# A helical minibinder against a DUF2849 protein

The starting design is a helical minibinder of 90 residues with no settled place on its target, a DUF2849 domain-containing protein from Alphaproteobacteria. The structures and verdicts here all reflect how a structure prediction model sees the interface, and none comes from an experiment.

Target sequence: MARAFRPVVLTANDLVEGDVVWWTGTVWSRDVAEAAVFETPEAAEAAEAALNTPEHAACTVGIVRVEVEMRDGAPFPTLRREQIRAERRPTFDYLPTSKVSEAA

Starting binder: SSEFERRLQRLIDRQAEDHPDPKFRHKLFRAFDIIVAGRKNKKFLRTIEKYIKKLEKLQRKDDKDGILKLIKDLVKDYKKFLKKKAKELQ

Every mutation is in the binder. Each mutant is built from, and compared with, the best design so far, called the incumbent.

## Helix 2 and its neighbours

What happens with p.Glu17Arg in helix 1 and p.Phe29Ile in helix 2?

Prediction: The mutant comes out behind. One mutation reverses a charge and the other replaces an aromatic ring with a branched chain, but neither design docks convincingly, so contacts cannot explain the difference. The starting design stays.

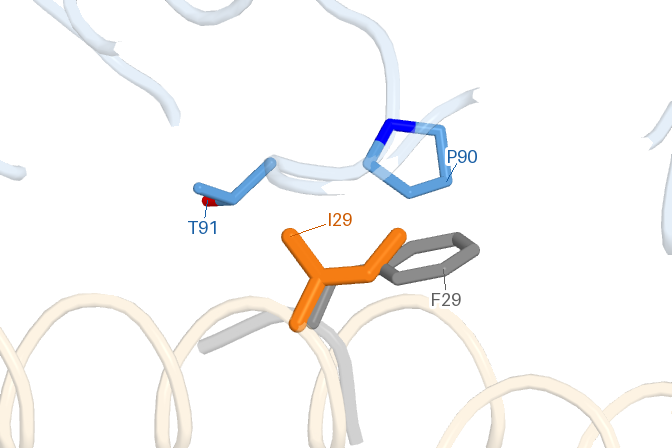
The site of p.Phe29Ile near target Pro90 and Thr91, with the old binder laid onto the new pose and, as in all close-ups, the old side chain gray, the new orange and target residues blue. Here and below, any dashes link polar atoms that lie close in one sampled model; only those that persist from model to model count as bonds in the text.

How does the binder fare with p.Lys27Arg and p.Arg30Gln, a turn apart on helix 2?

Prediction: The modelled interaction gets much stronger, and a well-defined pose appears. Arg27 hydrogen-bonds to the backbone of target Val16 and rests against target Glu17. Gln30 lies against target Asn13 and Gly18 and hydrogen-bonds to the backbone of Asp14 and Leu15. Arginine's forked tip and glutamine's amide plausibly suit the exposed backbone of this target loop, though their shares of the gain cannot be separated. Both carry forward in the new incumbent.

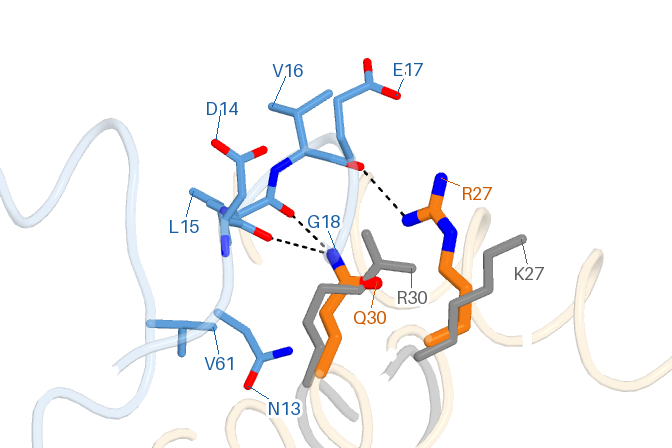
The mutations p.Arg30Gln and p.Lys27Arg beside target Asn13 through Gly18 and Val61.

What about p.Phe29Thr with p.Asp33Lys, on the same helix?

Prediction: This pair underperforms badly in silico, and the pose dissolves. In the incumbent, Phe29 leans on target Ile84 and Arg85, and Asp33 on target Val61 and Gly62. Threonine may be too small to replace the ring, or lysine too long for its spot.

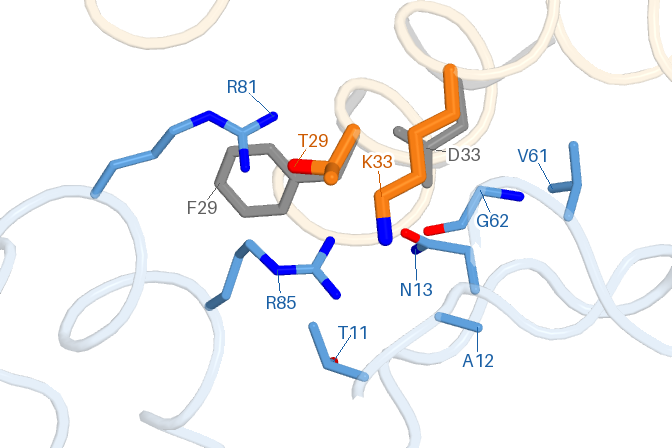
The mutations p.Asp33Lys and p.Phe29Thr, overlaid on the incumbent's pose near target Asn13, Val61, Gly62 and Arg85.

Where does p.Gln9Leu in helix 1 leave us when combined with p.Arg27Ala?

Prediction: Far behind the incumbent, with no reliable docking. Alanine cannot supply Arg27's hydrogen bond to target Val16, and leucine puts a hydrocarbon where Gln9 meets the charged target Arg81. Either could contribute.

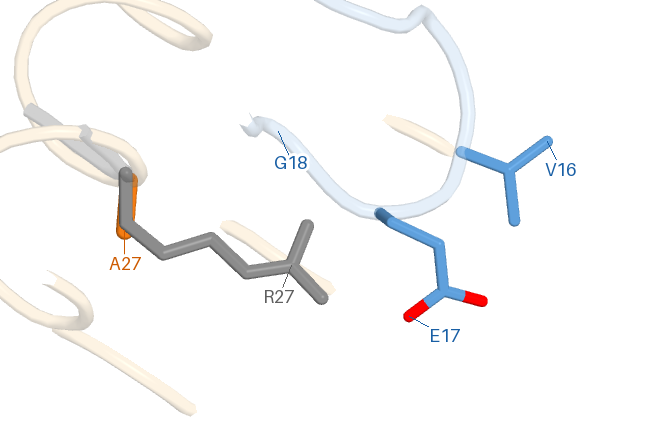
The mutation p.Arg27Ala, overlaid on the incumbent's pose by target Val16, Glu17 and Gly18.

Suppose we pair p.Glu17Thr with p.Arg27Lys?

Prediction: The modelled interaction weakens sharply, and the binder loses its placement. Threonine gives up the salt bridge from binder Glu17 to target Arg80, and probably the contact with target Ile84. Lysine keeps the charge at 27 but has less reach and fewer hydrogen-bond donors than arginine, so charge alone may not suffice.

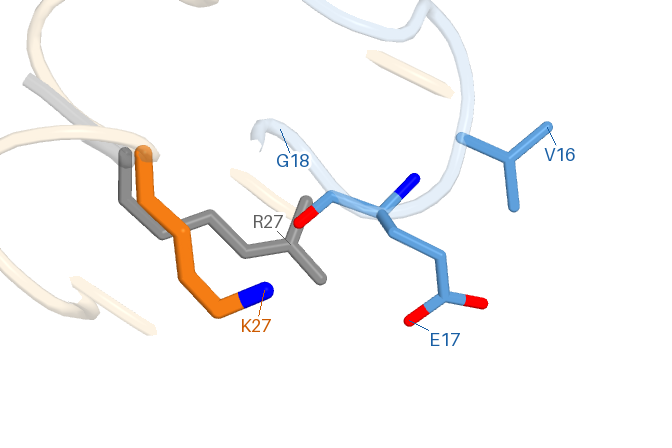
The mutation p.Arg27Lys, overlaid on the incumbent's pose beside target Val16 through Gly18.

## The first turns of helix 2 and the flanking helices

What follows from p.His26Phe in helix 2 and p.Lys79Val in helix 4?

Prediction: The mutant falls well behind and finds no dependable pose. His26 normally nestles against target Asp19 and Val20 and hydrogen-bonds to the backbone of Val20 and Arg85, while its own backbone bonds to target Asn13. Phenylalanine keeps a ring but lacks the nitrogens for side-chain hydrogen bonds. Valine may also fall short of target Leu15 and Val16, which Lys79 reaches.

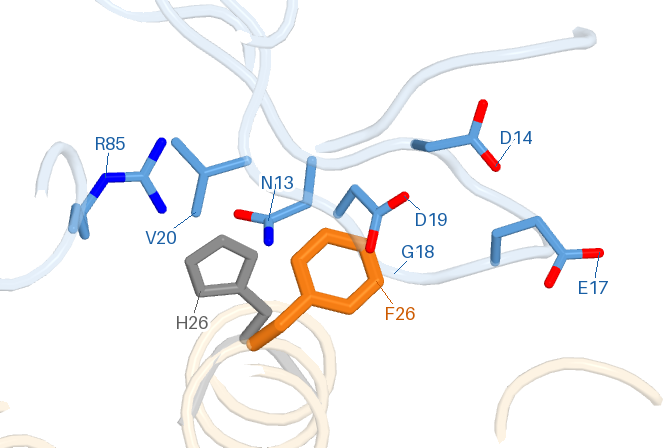
The mutation p.His26Phe, overlaid on the incumbent's pose among target Asn13, Asp19, Val20 and Arg85.

How do p.Asp13Asn in helix 1 and p.Arg25Glu in helix 2 work out?

Prediction: They underperform by a wide margin in silico, leaving the docking uncertain. Neutralizing binder Asp13 removes its salt bridge to target Arg81. Arg25 hydrogen-bonds to the backbone of target Glu87 and Arg89, whereas glutamate cannot donate such bonds and may be repelled by Glu87.

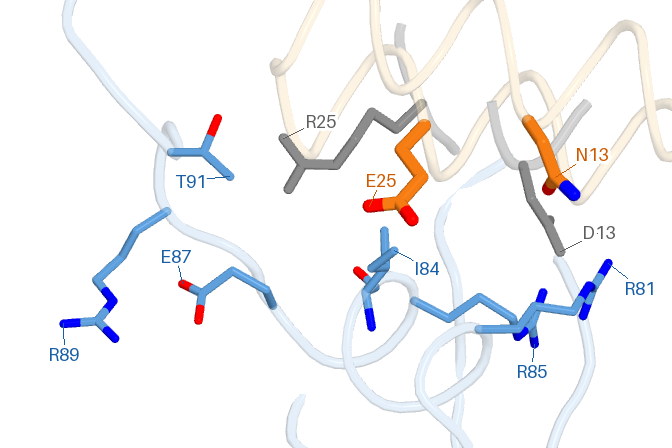
The mutations p.Arg25Glu and p.Asp13Asn, overlaid on the incumbent's pose near target Arg81, Glu87 and Arg89.

What if the mutations are p.Gln9Glu and p.Phe29Gln?

Prediction: The modelled interaction becomes much weaker, with no settled pose. Glutamate seems a reasonable neighbour for target Arg81, which Gln9 touches. Suspicion therefore falls on the flexible, polar glutamine replacing Phe29's ring against target Ile84 and Arg85, though the pair cannot prove it.

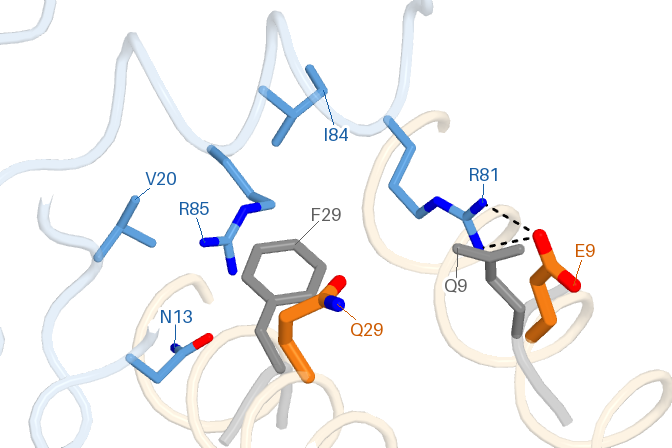
The mutations p.Phe29Gln and p.Gln9Glu near target Arg81, Ile84 and Arg85.

## Along helices 2 and 4

What do we expect of p.Pro22Val at the start of helix 2, with p.Lys79Arg?

Prediction: This mutant comes out ahead. Val22 keeps proline's contacts with target Arg88 and Arg89 but drops Pro90, and Arg79 lies on target Leu15 and Val16 as lysine does. Binder Asp13 eases away from target Arg81, and binder Pro20 loses a backbone hydrogen bond with target Thr91. These contacts do not account for the gain. The mutant becomes the incumbent, keeping both mutations.

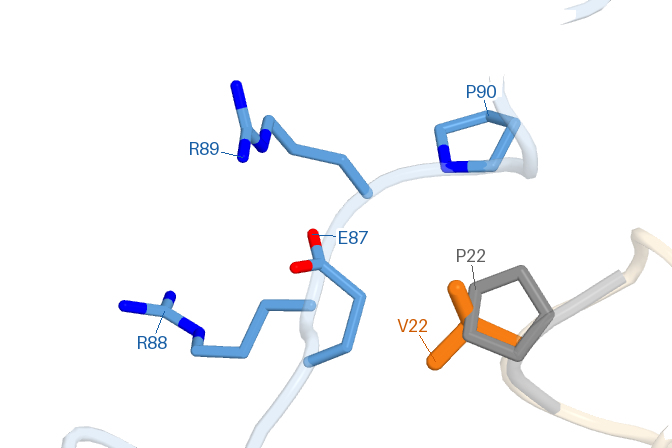
The mutation p.Pro22Val beside target Glu87, Arg88, Arg89 and Pro90.

How about p.Arg27Gln together with p.Tyr78Phe in helix 4?

Prediction: The mutant underperforms heavily in silico and cannot be placed reliably. Glutamine is shorter than arginine and uncharged, so it may miss the backbone of target Val16 and lose the attraction to target Glu17. Phenylalanine retains the ring that Tyr78 sets against target Leu15, making it the milder change chemically.

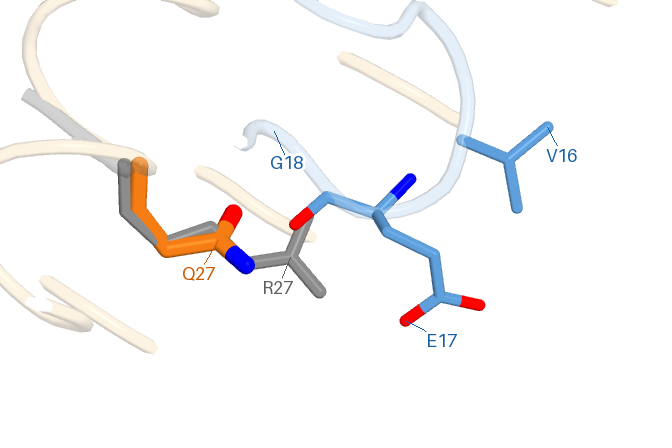
The mutation p.Arg27Gln, overlaid on the incumbent's pose next to target Val16 through Gly18.

What comes of combining p.Val22Tyr with p.Phe29Gln?

Prediction: A much weaker modelled interaction, without a clear pose. Tyrosine may crowd target Arg88 and Arg89, where the compact Val22 sits. But glutamine again removes the ring that meets target Ile84 and Arg85, so we cannot judge Tyr22 by itself.

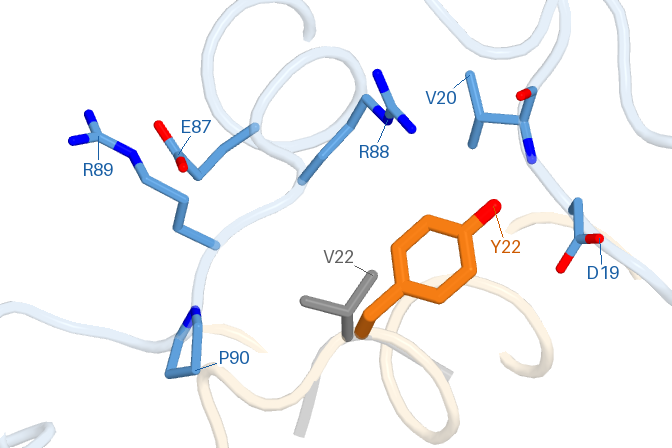
The mutation p.Val22Tyr, overlaid on the incumbent's pose near target Glu87 through Pro90.

Where do p.Asp33Ala in helix 2 and p.Lys64Pro in helix 4 take us?

Prediction: The mutant outperforms the incumbent in silico. Ala33 keeps the contact with target Val61 and lets go of Gly62, while position 64 has no lasting target contact before or after. Elsewhere, Arg25 gains a salt bridge with target Glu87, and His26 a hydrogen bond to the backbone of target Arg85. A small nonpolar group beside Val61 may help the helix settle, although the proline could act indirectly. Both mutations pass into the new incumbent.

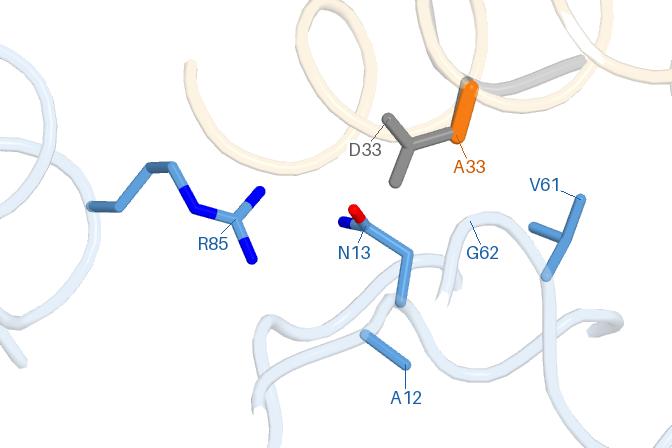
The mutation p.Asp33Ala near target Asn13, Val61 and Gly62.

What is the effect of p.Asp13Arg with p.Ala33Gln?

Prediction: The mutant lands far behind, and its docking is no longer dependable. Binder Asp13 only grazes target Arg81 by now, but arginine there would bring like charges together. Glutamine puts polar bulk where Ala33 meets target Val61, echoing the earlier lysine. Either change may be responsible.

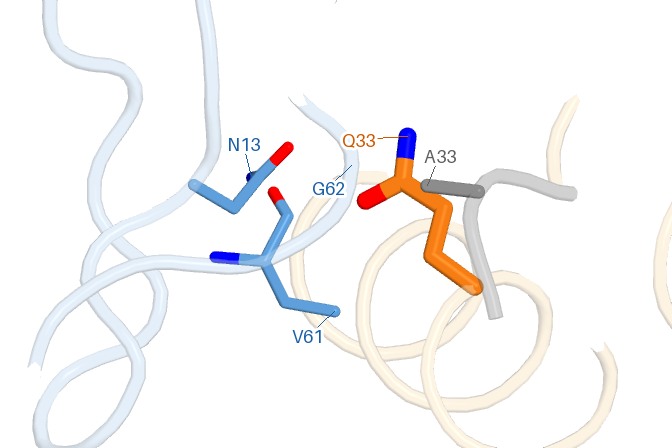
The mutation p.Ala33Gln beside target Asn13, Val61 and Gly62.

## The middle of helix 2 and its surroundings

How does p.Phe29Tyr fare alongside p.Asn41Ser, in a binder loop?

Prediction: The two designs come out about level, and the incumbent stays. Tyr29 still lies against target Arg85 but loses Ile84, and the backbone of His26 loses its hydrogen bond to target Asn13. Neither residue at 41 engages the target steadily. Among the replacements tried at 29, only tyrosine is aromatic and only it comes with a defined pose, suggesting that the ring matters.

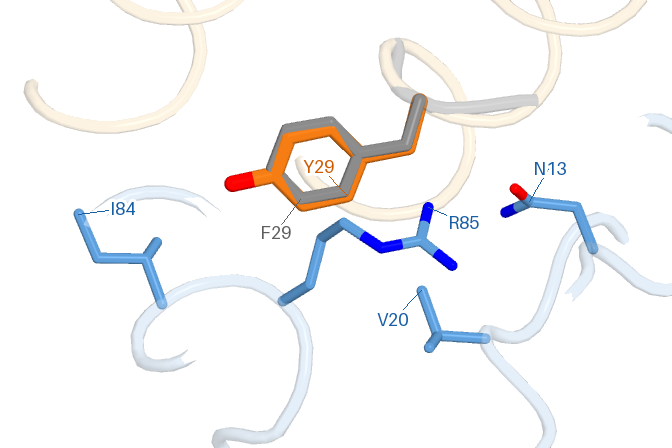
The mutation p.Phe29Tyr among target Asn13, Val20, Ile84 and Arg85.

What happens with p.Asp13Glu and p.Arg25Met?

Prediction: The modelled interaction gets far weaker, and the pose is lost. Glutamate preserves the charge at binder position 13, which only brushes target Arg81. Methionine cannot form Arg25's salt bridge with target Glu87, making it the likelier cause.

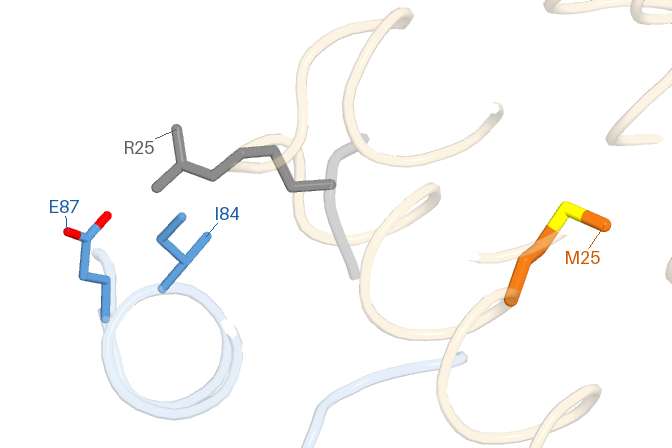
The mutation p.Arg25Met, overlaid on the incumbent's pose near target Ile84 and Glu87.

And if we make p.Gln30Met with p.Tyr78Leu?

Prediction: In silico, this mutant greatly underperforms, with no secure placement. Methionine could fill Gln30's space against target Asn13 and Gly18, but lacks the amide that bonds to the backbone of target Leu15. Leucine removes Tyr78's ring from that same Leu15, so both changes may loosen the hold on one loop.

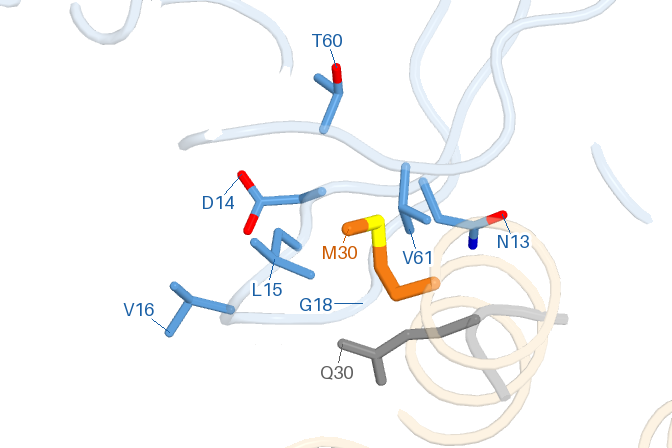
The mutation p.Gln30Met, overlaid on the incumbent's pose by target Asn13, Leu15, Gly18 and Val61.

What do p.Glu17Asp and p.Arg27Ala do together?

Prediction: They come out far behind, although the binder still docks. Asp17 forms a salt bridge with target Arg80, which binder Glu17 scarcely reaches in the incumbent. Ala27, however, loses arginine's hydrogen bond to target Val16 and its contact with target Glu17. Binder Lys23 also loses its hydrogen bond to the backbone of target Glu17 and its salt bridge with target Asp19. The new salt bridge apparently cannot make up for these losses.

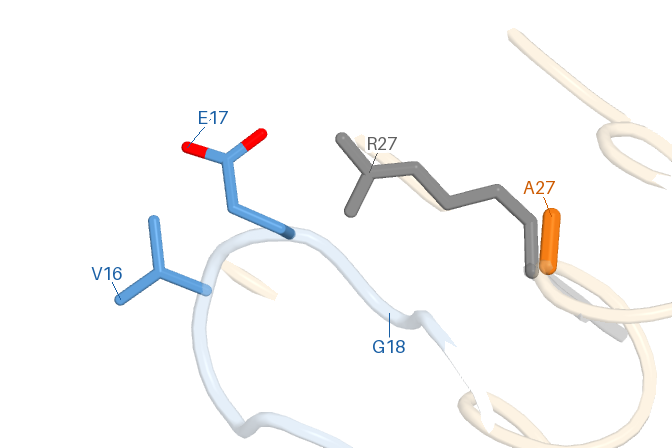
The mutation p.Arg27Ala beside target Val16, Glu17 and Gly18.

## The interface as a whole

The best design carries p.Pro22Val, p.Lys27Arg, p.Arg30Gln, p.Asp33Ala, p.Lys64Pro and p.Lys79Arg. It comes out far ahead of the start in the prediction and has a well-defined modelled interface.

Final binder: SSEFERRLQRLIDRQAEDHPDVKFRHRLFQAFAIIVAGRKNKKFLRTIEKYIKKLEKLQRKDDPDGILKLIKDLVKDYRKFLKKKAKELQ

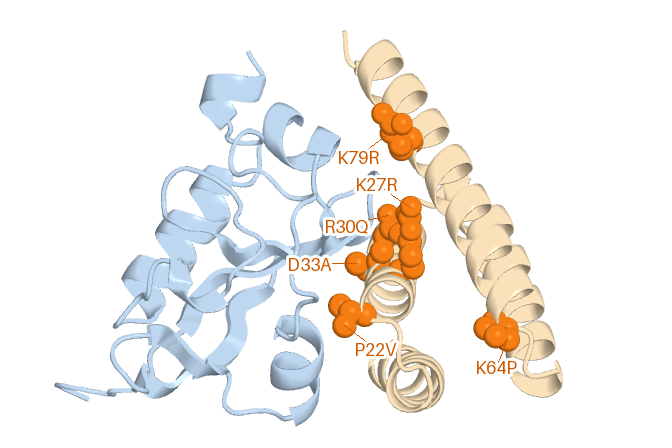
The final complex, with the target pale blue, the binder pale orange and side chains that differ from the start as orange spheres.

What does this target want? Since mutations always come in pairs, single-position preferences are inferences. The predictions favor a helix that offers hydrogen bonds to the backbone of target residues Asn13 through Val20, using Lys23, the polar ring of His26, the long cationic Arg27 and the amide of Gln30. Binder Tyr78 and Arg79 support it by covering target Leu15, with Arg79 also reaching Val16.

Elsewhere, the predictions favor an aromatic ring at binder position 29 against target Arg85, a small residue at 33 joining binder Ile34 on target Val61, and a compact Val22 by target Arg88 and Arg89. Charges are complementary: binder Arg25 pairs with target Glu87, binder Lys23 with target Asp19, and binder Asp21 with target Arg89.

The predictions argue against replacing Arg27, even with lysine, and against removing the hydrogen-bonding groups at 26 and 30. They also disfavor losing the positive charge at 25, giving up the ring at 29, or placing a long side chain at 33.